# Substitutions in a minibinder against a Clostridium scindens hydrolase

The starting design is a 71-residue minibinder that lays its third strand alongside a strand of the target, an alpha/beta hydrolase from *Clostridium scindens*. All structures and binding effects here are computed rather than measured, and may be mistaken.

Target sequence: MRYMEIPVRTECSQPYARLETYILDTPADKIRIARRPMVIICPGGGYEKLSYREGEPLAVHFMNQGYHACVLRYSVVPSRYPAALLELGMAMKLIHEHAQDWHVDTDKIILHGASAGGHLVASLGVFWHQKWLGKMLKV

Starting binder: MNRRSVLVKFKSGAQILNVKDGNRSIPVFVANADISLEELDDMIKISDLLFDGKEELIDPDKYEVTIEDFD

Structure prediction before any mutation:
């Protein structure tokens, strides 16, 4: 397993905005055929005990099911819309850019969110096909 | 083009929303803060069906399933 913290920064982002990745190993003898699905976890509530339950423990559960995982530490106040949405979009872009190195099946990406994180992931699901988002992320 | 949304509601209030655009699916899990591991496993199984375009196999007696086609 490879753990990495990758900054996800836009003009509106807080300095802590990052993608925490949990990438499962792929055996060398299966590297050409062993692509895994991936989950992006958007925690609710920020830095409390609920954030703990909606971060690493959840990522570990998905990994137990054969998923690569990541946790998006997205911008909260004083950042405003659309900072968190753009950061989630950057997370999607990063996953696609690293899909071969990370052995991700980009046709099998799940967005998971609770509370405020649930609103965020639902917003991306609605806006994923919007041209303005594609232009801002250059995808 | 053909787009389809599939909304799956659990008794707990957790939801899966999947929007298909052509053959691509991106399941969105909107979970409660205290999601159980059993419920999470069920959501993952449903996502596998959605990835394979098999939403008709989702049990309508166990879950509330709403399917809408749109452009």
């Amino acid at each position: 397993m490879r753990y990495m913290e990758i900054p996800v920064r836009t003009e509106c982002s807080q300095p802590y905005a990052r993608l925490e990745t949990y990438i499962l190993d792929t055996p060398a003898d299966k590297i050409r055929i062993a692509r895994r699905p991936m989950v992006i976890i958007c925690p609710g509530g920020g830095y409390e005990k609920l954030s703990y339950r909606e971060g690493e423990p959840l990522a570990v559960h998905f990994m137990n099911q054969g998923y690569h995982a990541c946790v998006l530490r997205y911008s909260v106040v004083p950042s405003r819309y659309p900072a968190a949405l753009l950061e989630l979009g950057m997370a999607m872009k990063l996953i696609h850019e690293h899909a071969q190195d990370w052995h991700v099946d980009t046709d099998k990406i799940i967005l998971h969110g609770a509370s405020a994180g649930g609103h965020l992931v639902a917003s991306l699901g609605v806006f994923w096909h919007q041209k303005w988002l594609g232009k801002m992320l250059k995808v | 083009m053909n787009r389809r949304s599939v909304l799956v509601k659990f008794k707990s209030g957790a939801q899966i929303l999947n929007v298909k655009d052509g053959n691509r699916s991106i399941p969105v899990f909107v979970a409660n803060a205290d999601i159980s591991l059993e419920e999470l496993d069920d959501m993952i199984k449903i996502s596998d069906l959605l990835f394979d375009g098999k939403e008709e196999l989702i049990d309508p007696d166990k879950y509330e399933v709403t399917i809408e086609d749109f452009d």

Binder Pro27, Phe29 and Ala31 form backbone hydrogen bonds along the target strand, at Leu111 and Gly113. The binder's first helix rests against target His61, Phe62, Tyr67 and Ile110. Each variant is made from, and compared with, the best design so far, called the template.

## D21V, V28S and N32D

Binder Asp21 hydrogen-bonds to target His129, Val28 packs against target Leu111 and Val121, and Asn32 grazes the surface. Predicted binding is essentially unchanged. Val21 loses the hydrogen bond and Ser28 makes only glancing contact, so neither original interaction appears indispensable.

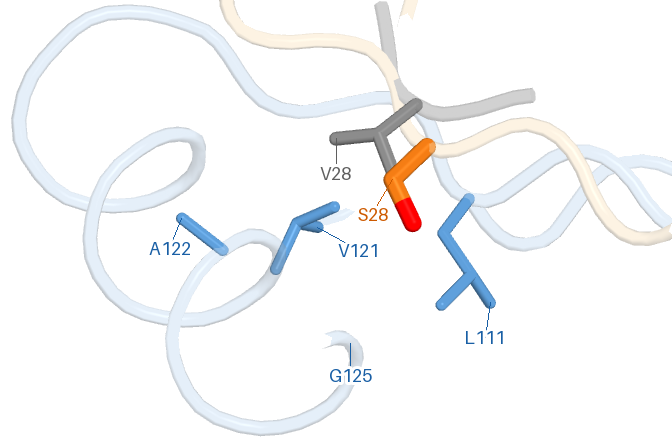
V28S beside target Leu111 and Val121, with the old side chain gray, the new one orange and target residues blue. The close-ups each come from a single predicted structure, whose polar contacts are dashed; the discussion ignores those that don't recur across predictions.

## R3H, L40F and D48S

Binder Arg3 brushes target His129, Leu40 meets target His61 and Phe62, and Asp48 hydrogen-bonds to target Tyr67. The substitutions are predicted to weaken binding greatly. No reliable pose emerges, so crowding by the larger Phe40 is only one possible cause.

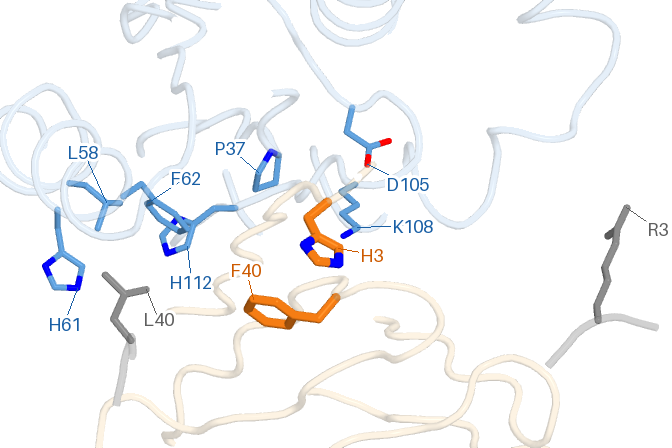
L40F and R3H laid onto the template's pose, with target His61, Phe62 and Lys108.

## F29Y, A31S and L37Y

Binder Phe29 contacts target Phe62, Ile110 and His112, Ala31 pairs with target Gly113, and Leu37 touches target His61. Predicted binding stays about the same. Tyr29 keeps its backbone bonds but packs only against target His112, Ser31 adds a backbone bond to target Ser115, and Tyr37 preserves leucine's contact. Gains may offset losses.

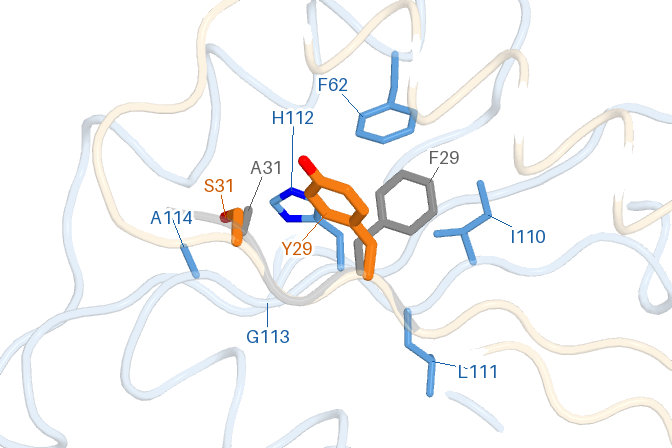
F29Y and A31S near target Phe62, His112 and Gly113.

## R24Y, L37E and F51I

Binder Arg24 skims the target, Leu37 meets target His61, and Phe51 covers target Lys108 and Ile110. This combination is expected to reduce affinity sharply. The binder cannot be placed confidently; adding a charge and removing a ring may undermine its helix's nonpolar face.

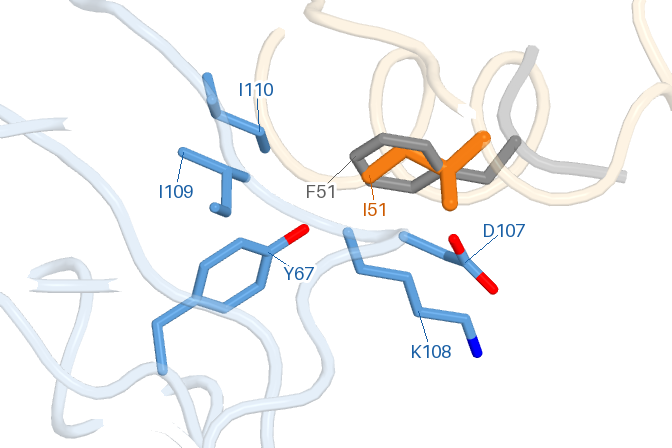
F51I near target Lys108 and Ile110.

## R3N, V28T and L40N

Binder Arg3 is peripheral, while Val28 contacts target Leu111 and Val121, and Leu40 contacts target His61 and Phe62. The variant is computed to be highly unfavorable, and its pose is uncertain. Since serine was tolerated at binder position 28, suspicion falls more on polar Asn40.

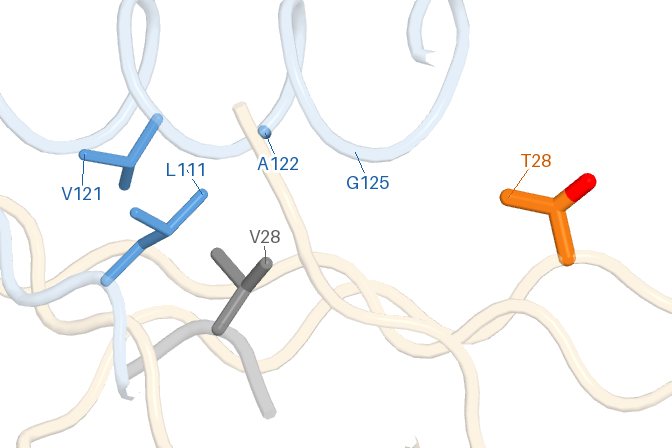
V28T laid onto the template's pose beside target Leu111 and Val121.

## F29Y, A31I and F51Y

Binder Phe29 and Ala31 both pair with target Gly113, and Phe51 lies against target Lys108 and Ile110. Predicted binding is reduced. The pose shifts: binder Val28 now pairs with target Ile109 and Leu111, and Tyr29 reaches target Gly125 and His129. Tyr29 was tolerated earlier, so branched Ile31 or Tyr51 may help push the strand out of register.

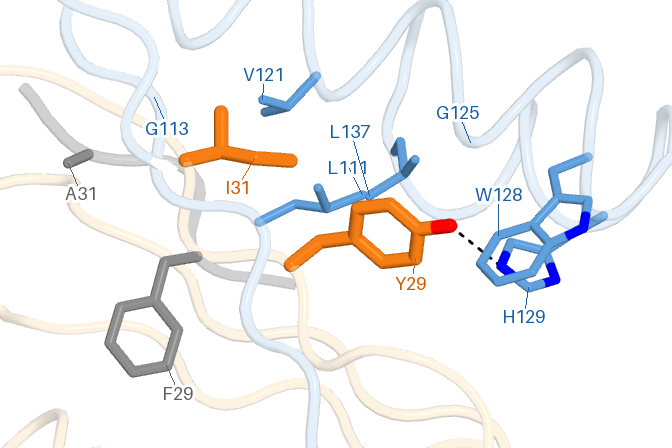
F29Y and A31I near target Leu111, Gly125 and His129, with the old binder laid onto the new pose.

## N2H, S5I and D48R

Binder Asn2 and Ser5 have no lasting target contacts, while Asp48 hydrogen-bonds to target Tyr67. Together the substitutions are predicted to strengthen binding, and this variant becomes the template. Arg48 hydrogen-bonds to both the side chain and backbone of target Gln65, while His2 and Ile5 make no steady contact. Arginine's reach may help, but its contribution is not isolated.

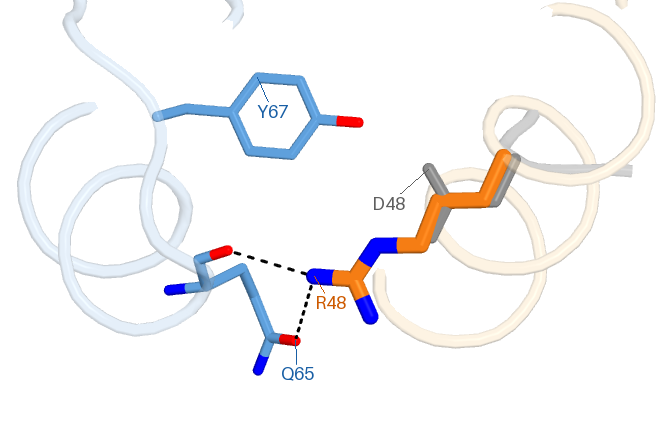
D48R beside target Gln65 and Tyr67.

## V28K, F29E and D71E

Binder Val28 and Phe29 face hydrophobic target residues, including Leu111 and Ile110 respectively; Asp71 has no steady partner. Predicted binding is severely reduced, and no dependable pose is found. Burying charges in the middle of the paired strand is probably costly.

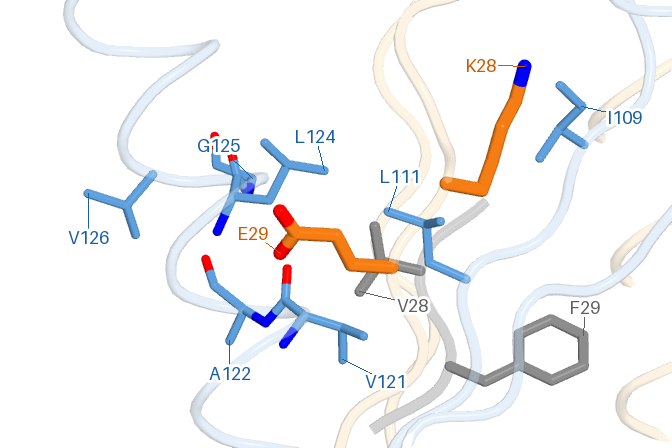
F29E and V28K laid onto the template's pose near target Leu111 and Val121.

## V30F, A33V and L37A

Binder Val30 grazes target Gly113 and Gly118, Ala33 grazes target Glu54 and Ala114, and Leu37 meets target His61. The changes are expected to reduce affinity. Phe30 settles against target Gly118, but Val33 and Ala37 lose contact, and binder Phe29 leaves target Phe62 and Ile110. The lost packing may outweigh the gain.

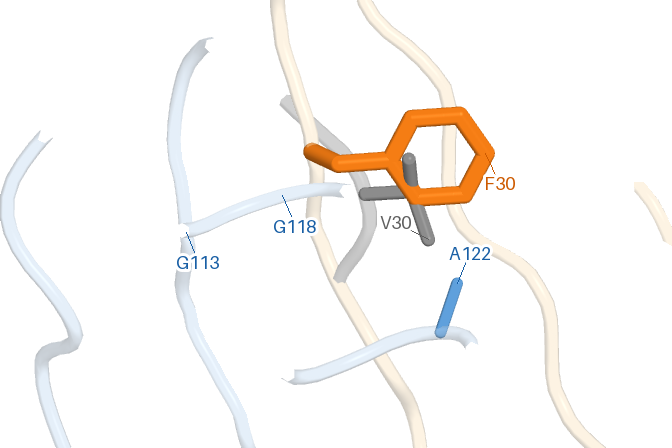
V30F near target Gly113 and Gly118.

## R24H, R48E and D71N

Binder Arg48 hydrogen-bonds to target Gln65, whereas Arg24 and Asp71 make little or no contact. Computed binding hardly changes. Glu48 bonds to target Tyr67 instead, suggesting that a long polar side chain of either charge can serve here.

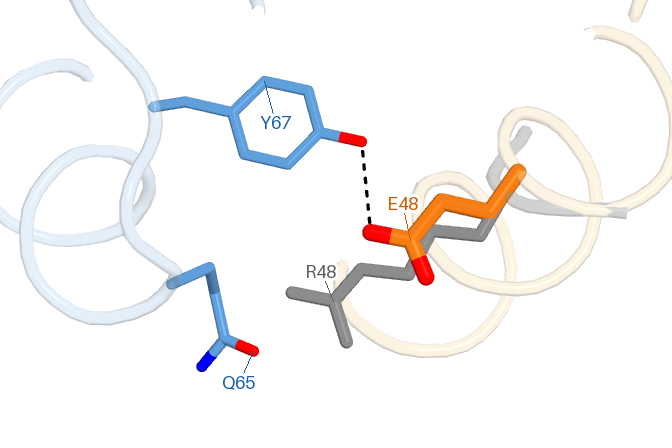
R48E beside target Gln65 and Tyr67.

## I5V, S25A and V30T

Binder Ile5 lacks a steady partner, Ser25 brushes target Asp107 and Ile109, and Val30 brushes target Gly113 and Gly118. These substitutions are computed to be unfavorable. Thr30 packs against target Gly118, and binder Ala31 gains a backbone bond to target Ser115, so the contacts do not explain the decline.

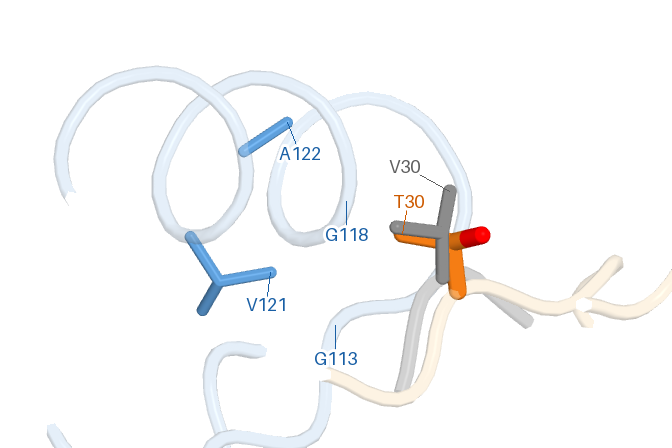
V30T near target Gly113 and Gly118.

## V19F, I26L and A31F

Binder Val19 makes no lasting contact, Ile26 touches target Leu111, and Ala31 pairs with target Gly113. The variant is expected to enhance affinity and becomes the template.

Phe19 spreads over target Gly125, Val126, Trp128 and His129, while Leu26 reaches target Ile109, Leu111 and Trp128. Phe31 lies along target His112, Gly113 and Ala114 and adds a backbone bond to target Ser115. Burying more surface toward both ends of the paired strand probably helps, although no substitution can be credited alone.

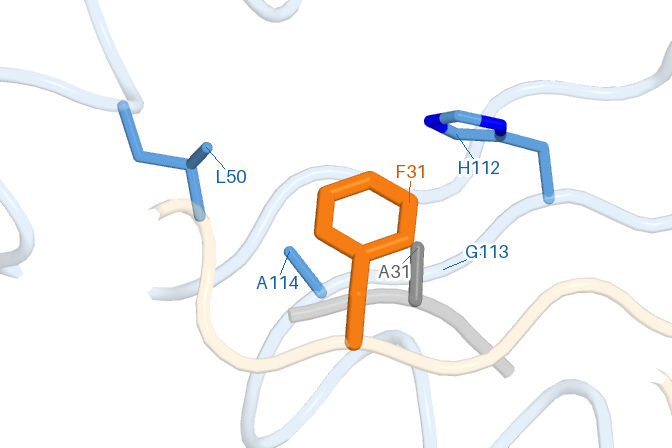
A31F beside target His112, Gly113 and Ala114.

## R24K, P27I and D34E

Binder Arg24 rests on target Trp128, Pro27 rests on target Ile110, and Asp34 has no steady partner. Predicted binding is about unchanged. Isoleucine supplies the amide hydrogen that proline lacks, and Ile27 adds a backbone bond to target Ile109. Looser packing by Lys24 may offset this.

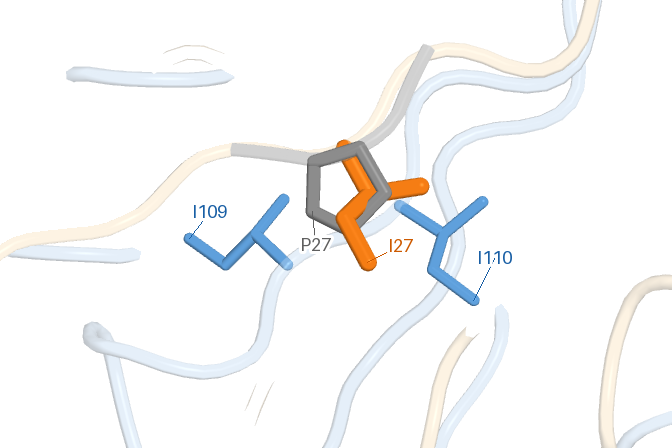
P27I beside target Ile109 and Ile110.

## P27I, N32I and F70E

Binder Pro27 pairs with target Leu111, Asn32 grazes target Ser115, and Phe70 meets target His129. The set is computed to be roughly neutral. Ile27 again bonds to target Ile109, but Glu70 scarcely reaches His129, and binder Lys20 loses its bond to that histidine. The effects may cancel.

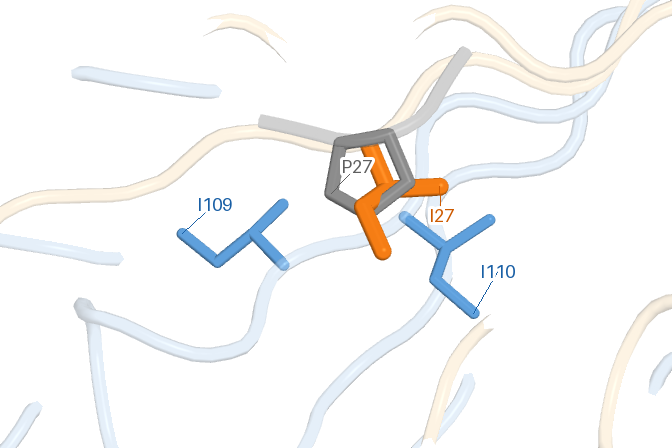
P27I with target Ile109 and Ile110.

## R24K, A33S and D42E

Binder Arg24 contacts target Trp128, Ala33 skims target Glu54, and Asp42 has no lasting contact. Expected affinity remains much the same. Lys24 only brushes the target, and Ser33 and Glu42 have no steady partners, suggesting that these positions tolerate conservative changes.

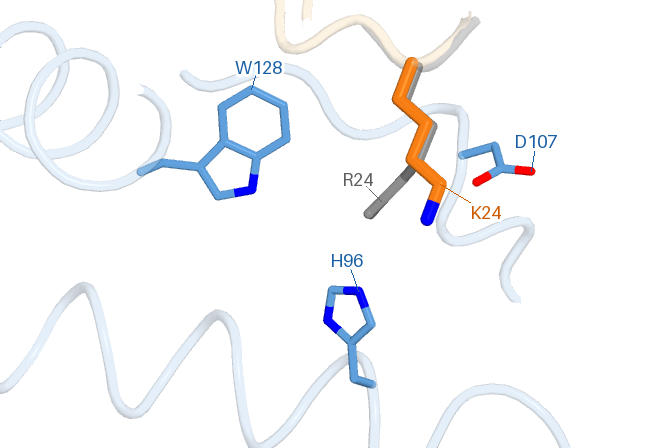
R24K near target Asp107 and Trp128.

## R24K, L26I and A33S

The same changes to binder Arg24 and Ala33 now accompany one at Leu26, which contacts target Ile109, Leu111 and Trp128. This variant is predicted to weaken binding. Lys24 forms a salt bridge with target Asp107, but Ile26 loses target Ile109, and binder Phe19 loses target Trp128. Because R24K and A33S were just tolerated, L26I is the likely cause, perhaps because branching near the backbone alters the fit.

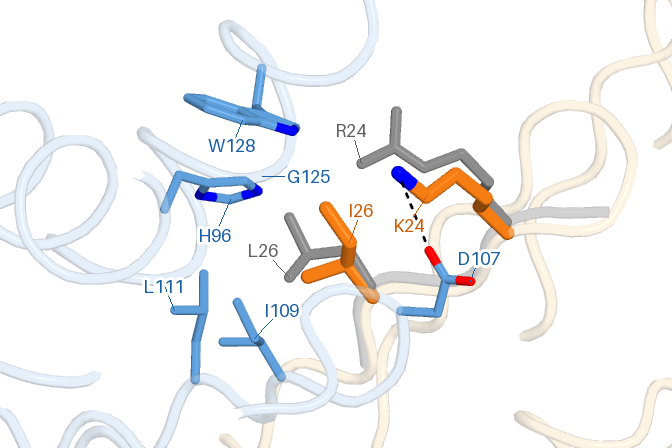
L26I and R24K near target Asp107, Ile109 and Trp128.

## M1I, L26I and F29Y

Binder Met1 has no steady contact, Leu26 sits among target Ile109, Leu111 and Trp128, and Phe29 among target Phe62, Ile110 and His112. Predicted binding is greatly reduced. In a shifted pose, Ile26 merely grazes the target, and Tyr29 loses the backbone bond to target Gly113. Disturbing two strand anchors together may be more than the interface can absorb.

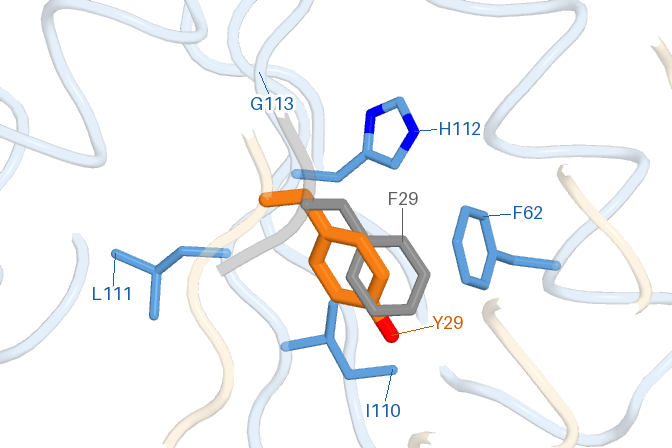
F29Y near target Phe62, Ile110 and Gly113.

## The design with N2H, S5I, V19F, I26L, A31F and D48R

The last template is the best design overall, with a confidently modelled interface and predicted binding much improved over the start.

Final binder: MHRRIVLVKFKSGAQILNFKDGNRSLPVFVFNADISLEELDDMIKISRLLFDGKEELIDPDKYEVTIEDFD

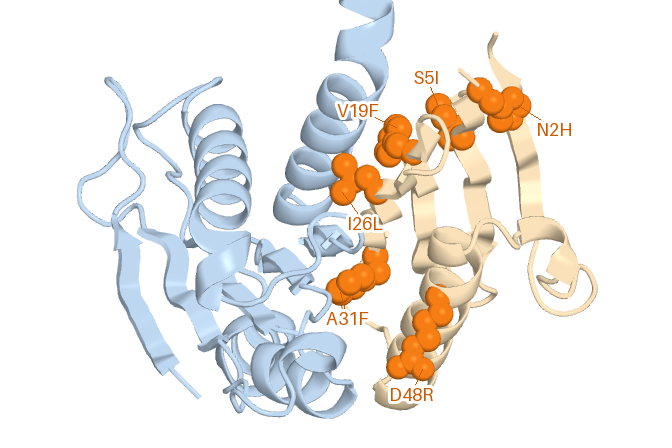
The final complex, with the target pale blue, the binder pale orange and side chains that differ from the start as orange spheres.

The predictions favor a binder strand paired in register with target Leu111, Gly113 and Ser115. On the binder, they favor leucine over isoleucine at position 26 and phenylalanine at 29, along with the jointly introduced phenylalanines at 31 and 19, the latter covering the target helix around Trp128.

On the binder helix, they favor hydrophobic Leu37, Leu40, Ile44 and Phe51 across the surface formed by target His61, Phe62 and Ile110. Binder position 48 accepts a long polar side chain, although Arg48 has no steady contact in the final model, and positions 24, 27 and 32 appear tolerant.

The changes to avoid, judging from combined substitutions, are charges at binder positions 28 and 29, polar or bulkier replacements for Leu40, and small or acidic replacements for Leu37. Variants replacing Val30 or Phe51 also lose predicted affinity. An added contact seems to pay only when the strand register and the main packing are preserved.